Engineer: The target is a bacterial rhodanese domain-containing protein: MKLGYTDVYCFRGGIPEWRSFSYPMVVNEASMKMRIKKLKPKKLAKLMKKTDIFVVDVRPKDFKRDSSFIIGSIHCPLLDLTERYHEFPKDKQIVLTDWAMRQSPLAAKYLINEGYPVIGVLKGGIERWKHDNLPVENR

The starting minibinder has 75 residues: MSLEIELDGKKYRLSDLPIILEEGPGDRKLFYLGDLILVYNNNTVTIFQGDIIYTLPKEYAKEFLERIEKLAKAQ

Co-folded model of the target and the binder:
Amino acid sequence: MKLGYTDVYCFRGGIPEWRSFSYPMVVNEASMKMRIKKLKPKKLAKLMKKTDIFVVDVRPKDFKRDSSFIIGSIHCPLLDLTERYHEFPKDKQIVLTDWAMRQSPLAAKYLINEGYPVIGVLKGGIERWKHDNLPVENR
Amino acid sequence: MSLEIELDGKKYRLSDLPIILEEGPGDRKLFYLGDLILVYNNNTVTIFQGDIIYTLPKEYAKEFLERIEKLAKAQ
């Protein structure tokens, strides 16, 4: 691959402020075909009573807005996901959540691409889960 | 300075985008780049364009991080 190689050599003598360079990004082809199902809170709660669902919360470690988590869920901040995903079971259905569903779809696609059985994300995040008066624990 | 990436044959000039940086433990970083999300962790740069995942070849990761951080702090 020759993309970006010239920029490396120019940088050796200083930052190449006067030369155009476009960093080549390599697409994950499988991610282009993914669609992420959004599970309503009450539906997820019902599934969790019937099946051992592995729930992952990707909110930041120091998320100040709220310190409550779905009972039994694992906290794995999005920033840590690329290093910690190996810890997750491949034989359990996985659901991702965050505060308001802004980042959980991205995490879901990452895990699906790594071969994990993700069945969806929590629709509306923890915010809606709590609005529906579903159980949480403080951590 | 000019910072540019190529996603699926299209060029994006990141220097023209609003950049918001969130720093995590160690050297972990999250950049909001307009409609793009960039995660840096353990010498690996991953970019999310909506539902599509891209990875920067590792030989560029440190140089790229230095440049994108500089842009973020300049704003």

Which site are we looking at?

Analyst: The target surface spanning the Phe21 to Asn28 loop and helical residues including Leu79, Glu83 and Tyr110. The starting binder has no reliable pose. Every structure and outcome here is computed, with no binding measurements behind it.

Engineer: Does a variant with strand substitutions I5W, G24I and T55Y bind more tightly than the start?

Analyst: No, predicted binding is weaker. Neither design docks convincingly, so contacts cannot explain why. The start remains the reference.

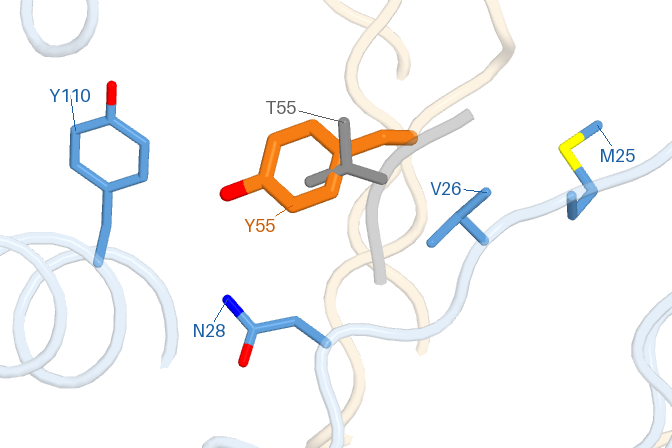
T55Y near target Met25, Val26, Asn28 and Tyr110, with the old side chain gray, the new orange and the target blue. In every panel, a dashed line is a polar contact in that particular model; the text counts only contacts that most of the models share.

Engineer: Are I47N, Y54F and L56E neutral for binding?

Analyst: No, they are predicted to be detrimental. Two hydrophobic strand residues turn polar and another loses its hydroxyl, but there is still no dependable interface to interpret.

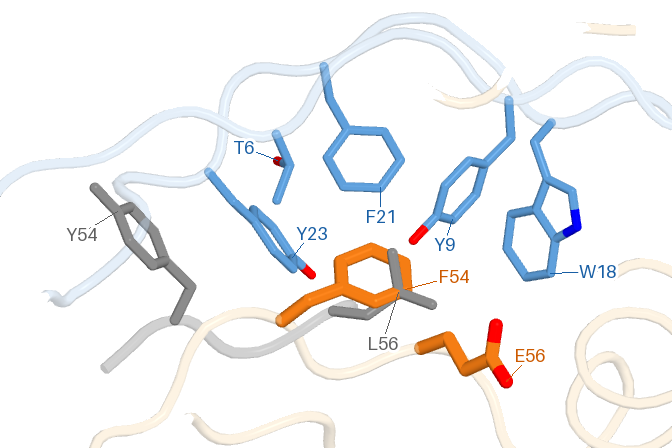
Y54F and L56E near target Trp18, Phe21 and Tyr23, with the old binder overlaid on the new pose.

Engineer: True or false: L30G, G50R and I52K favor binding.

Analyst: True, by a large predicted margin, and this becomes the reference. A credible pose appears, with binder strand residue Lys52 against target Val27, plausibly using its hydrocarbon stem. Binder Gly30 and Arg50 only graze target Leu79 and Leu106, respectively. No substitution can take sole credit.

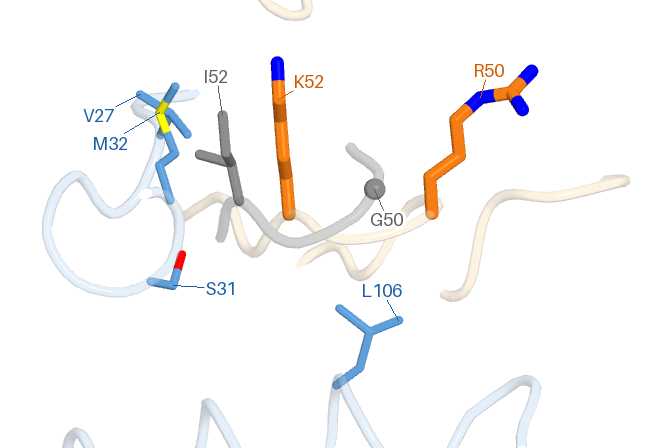
I52K and G50R near target Val27, Ser31, Met32 and Leu106.

Engineer: Would N41H, D51T, L56M and R67K bind less well than the reference?

Analyst: No, the variant is predicted to bind better and becomes the reference. Binder position 41 trades hydrogen bonds to target Thr82 for packing on Glu83. Binder Lys67 rests on target Phe21 and Tyr23, where arginine hydrogen-bonded to Tyr23. Binder Thr51 keeps the backbone hydrogen bond to target Lys109, and flexible Met56 covers target Tyr23 and Met25 as leucine did. Binder Glu22 also leaves target Asp62, perhaps easing repulsion, though some packing on target Met25 is lost.

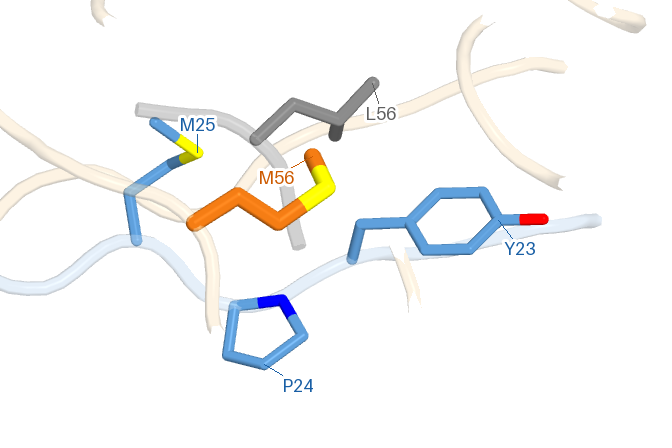
L56M beside target Tyr23, Pro24 and Met25.

Engineer: Would M1L, D8I and I37T count as affinity-maturing?

Analyst: No, predicted affinity erodes sharply and the pose becomes unreliable. Binder Met1 lies on target Phe21 in the reference, Asp8 skims Val27, and Ile37 packs against Leu78, Leu79 and Gln103. Smaller, polar threonine may suit those leucines poorly.

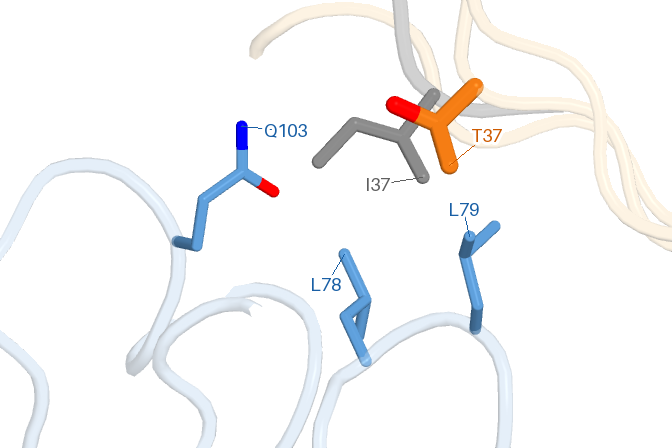
I37T near target Leu78, Leu79 and Gln103.

Engineer: Do R13Y, K52M, Y54L and F64L make the association less stable?

Analyst: Yes, far less stable in the prediction, with no trustworthy pose. Binder Arg13 has no steady contact, but Lys52 meets target Val27, Tyr54 covers Met25 through Val27, and Phe64 meets Tyr23. Leucines may not replace those broad rings.

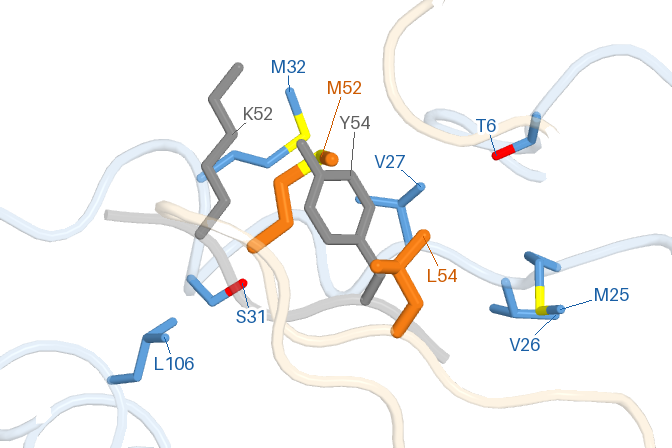
Y54L and K52M near target Met25, Val26, Val27 and Met32.

Engineer: Does the variant with I20T, P25S and Q49H bind more tightly?

Analyst: Yes, predicted binding is tighter, making it the reference. Binder strand residue Ser25 hydrogen-bonds to target Glu83, which proline only brushed, and binder Arg28 gains packing and a salt bridge there. Donors and positive charge suit a carboxylate, which may explain the gain. Binder position 20 stays off the target, and 49 still grazes target Leu106.

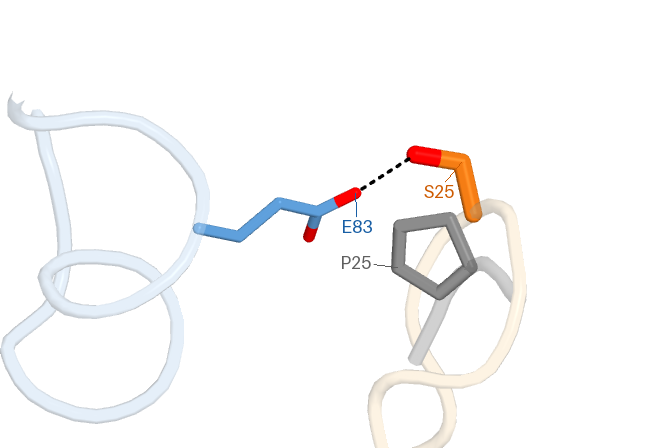
P25S beside target Glu83.

Engineer: Are E6S, G30V, F31M and K52S neutral?

Analyst: No, they are predicted to be highly detrimental, leaving the pose uncertain. Binder Glu6 pairs its backbone with target Tyr23 and Met25, while Gly30 and Phe31 skim target Leu79. Serine may be too short to replace binder Lys52 against target Val27 and Met32.

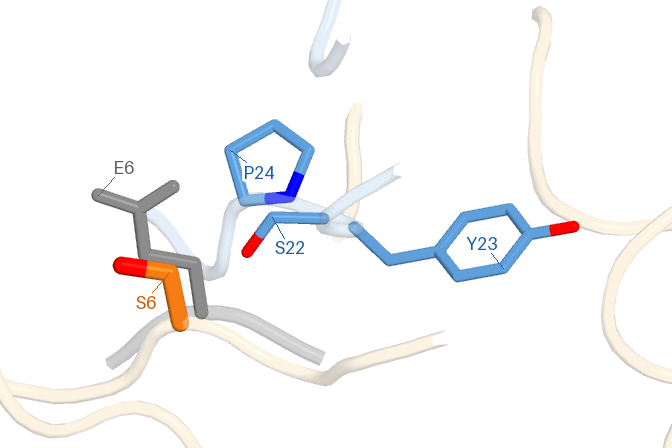
E6S near target Ser22, Tyr23 and Pro24.

Engineer: True or false: L17M, L21K and N43G favor binding.

Analyst: False; they are predicted to disfavor it. None of these binder positions steadily touches the target before or after. Binder Glu22 gains packing on target Lys61, so contacts leave the decline unexplained.

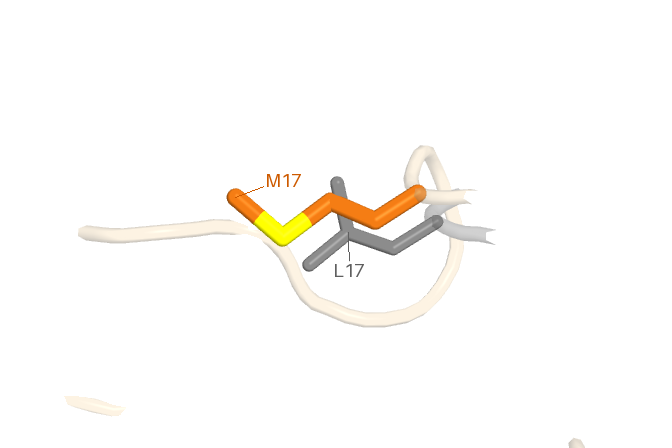
L17M, with no target residue close enough to draw.

Engineer: Would L3M, L7F, F31H and I53L bind less well?

Analyst: Yes, far less well by prediction, without a dependable pose. Binder Leu3 and Leu7 contact target Tyr23 and Met25, respectively, and Phe31 grazes Leu79. Binder Ile53 makes backbone hydrogen bonds to target Asn28 and Ser31 and nestles against Ser31, Lys109 and Tyr110. Its strand-favoring beta branch may matter, though that is not isolated.

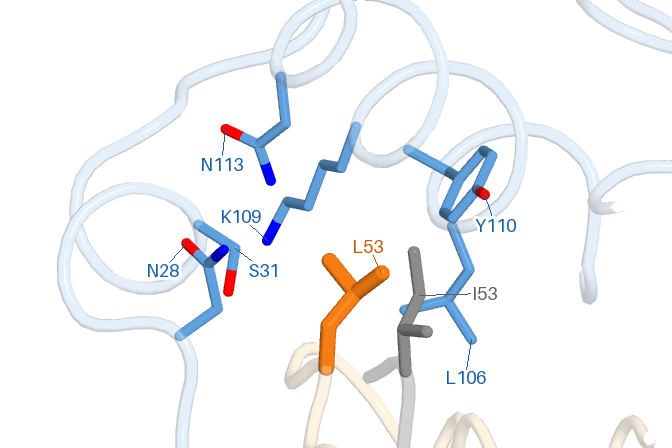
I53L near target Asn28, Ser31, Lys109 and Tyr110.

Engineer: Are E6M, P57W and F64S affinity-maturing?

Analyst: No, computed affinity drops steeply and the docking is uncertain. Binder Glu6 bonds through its backbone, which methionine could in principle do too. Tryptophan may crowd target Pro24 and Val26, where compact binder Pro57 fits, and serine removes a helix ring from target Tyr23.

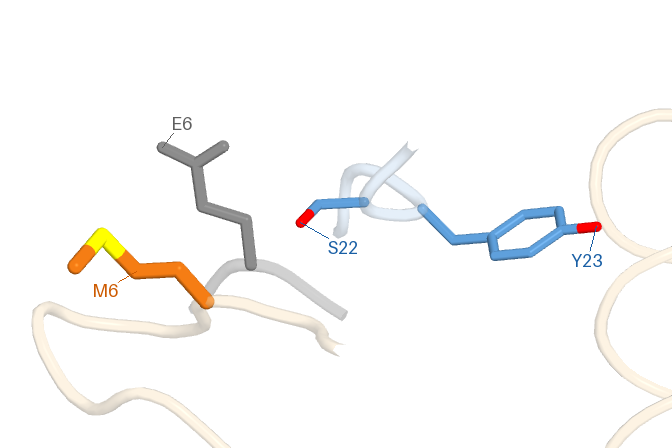
E6M near target Ser22 and Tyr23, with the variant overlaid on the earlier pose.

Engineer: Do T51D, Y54G, M56I and E63A destabilize the association?

Analyst: Yes, predicted stability falls greatly. Binder Asp51 retains the backbone bond to target Lys109, but Gly54 only skims the loop that tyrosine covered. Binder Ile56 keeps target Tyr23 but loses Met25, and Ala63 gives up the hydrogen bond and packing at Tyr23. Thinner coverage probably outweighs new contacts at the binder's N-terminus.

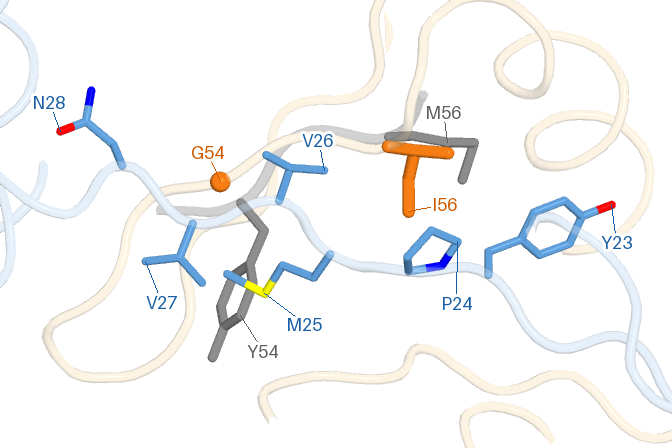
Y54G and M56I along target Tyr23 to Asn28.

Engineer: Does the variant with E22R, R28Y and I47Q bind more tightly?

Analyst: No, predicted binding is much weaker. Binder Arg22 replaces a like-charge approach to target Asp62 with a salt bridge to Asp80. However, binder Tyr28 offers hydrogen bonds and packing where arginine made salt bridges to target Asp80 and Glu83. Polar binder Gln47 also mostly loses isoleucine's packing on target Met25.

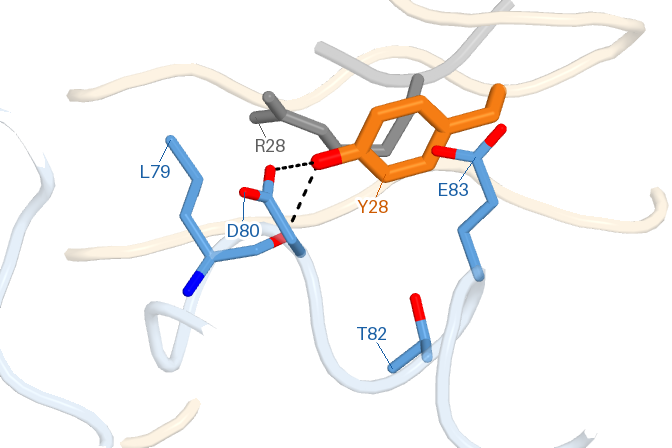
R28Y near target Leu79, Asp80, Thr82 and Glu83.

Engineer: Are L7Y, R28Y and I47W neutral?

Analyst: No, they are strongly detrimental in the prediction. Binder Tyr7 still packs on target Met25, but bulky Trp47 hardly reaches it. Binder Tyr28 hydrogen-bonds to the target backbone at Leu79 and Asp80, again without salt bridges. That suggests the charge matters, although both R28Y variants also replace binder Ile47.

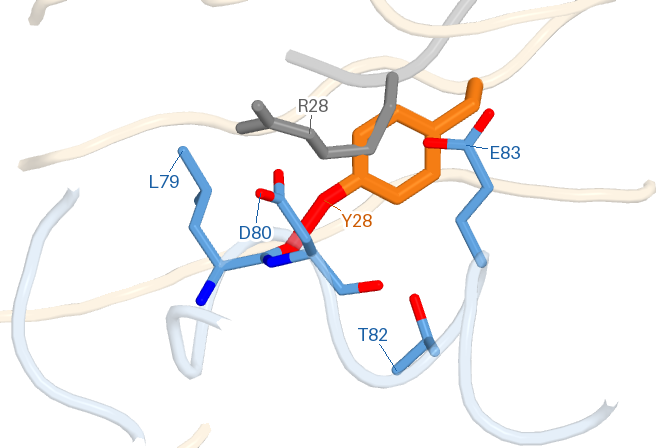
R28Y beside target Leu79, Asp80 and Glu83.

Engineer: True or false: F48Y, K52I and Y54G favor binding.

Analyst: False; modelled binding suffers greatly. Binder Tyr48 keeps target Leu78 and Leu106 but loses Thr82 and Tyr110, perhaps because its hydroxyl fits poorly. Binder Ile52 retains target Val27 but loses Met32, and Gly54 again leaves the target loop thinly covered.

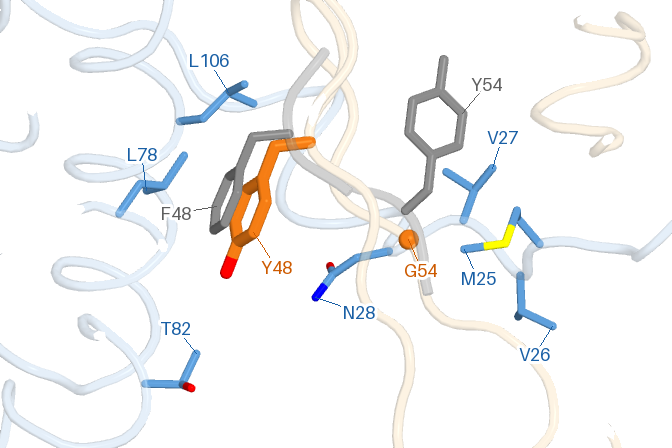
F48Y and Y54G near target Met25 to Asn28, Leu78, Thr82 and Leu106.

Engineer: Would L3N, E4D and E6Y bind less well?

Analyst: Yes, the prediction is far worse. Binder Asn3 still packs on target Tyr23. Shorter binder Asp4 adds a backbone bond to target Phe21 but loses the hydrogen bond to Ser22. Binder Tyr6 loses the backbone pairing with target Tyr23 and Met25, suggesting a displaced strand.

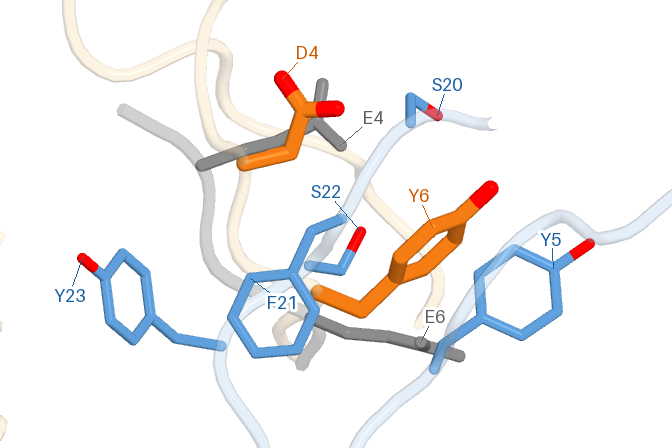
E4D and E6Y near target Ser20 to Tyr23.

Engineer: Which design comes out best?

Analyst: The reference carrying L30G, G50R, I52K, N41H, D51T, L56M, R67K, I20T, P25S and Q49H. It has a confidently modelled interface and is predicted to bind far better than the start: MSLEIELDGKKYRLSDLPITLEEGSGDRKGFYLGDLILVYHNNTVTIFHRTKIYTMPKEYAKEFLEKIEKLAKAQ

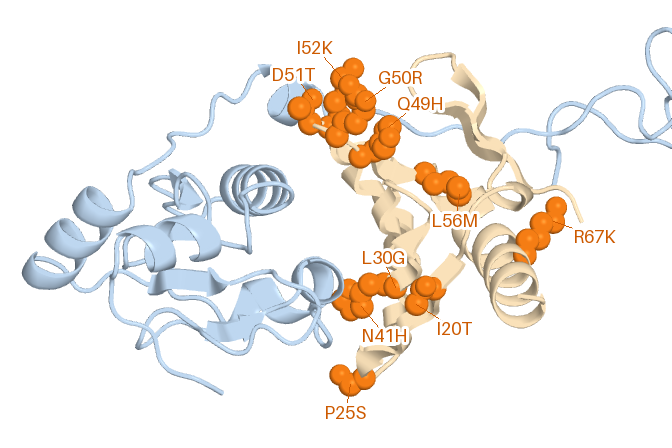
The final complex, with the target pale blue, the binder pale orange and side chains changed from the start as orange spheres.

Engineer: What does this target want from a binder?

Analyst: The predictions favor backbone pairing with the target's Tyr23 to Asn28 loop, through binder Glu4, Glu6, Ile53 and Thr55. Binder side chains then cover that loop: rings at 54, 60 and 64, hydrophobic residues at 3, 7, 47 and 56, compact Pro57 and long Lys52, with Glu63 and Lys67 hydrogen-bonding to target Tyr23.

On the target's helices, they favor hydrophobic binder residues Ile37, Phe48 and Ile53 across Leu78, Leu79, Leu106 and Tyr110. The acidic Asp80 and Glu83 patch suits binder Arg28's positive charge, with Ser25 as a donor to Glu83.

They argue against stripping rings from the loop, making hydrophobic contacts polar, removing the charge at binder position 28 or disturbing strand pairing. Because substitutions come in groups, each preference remains an inference.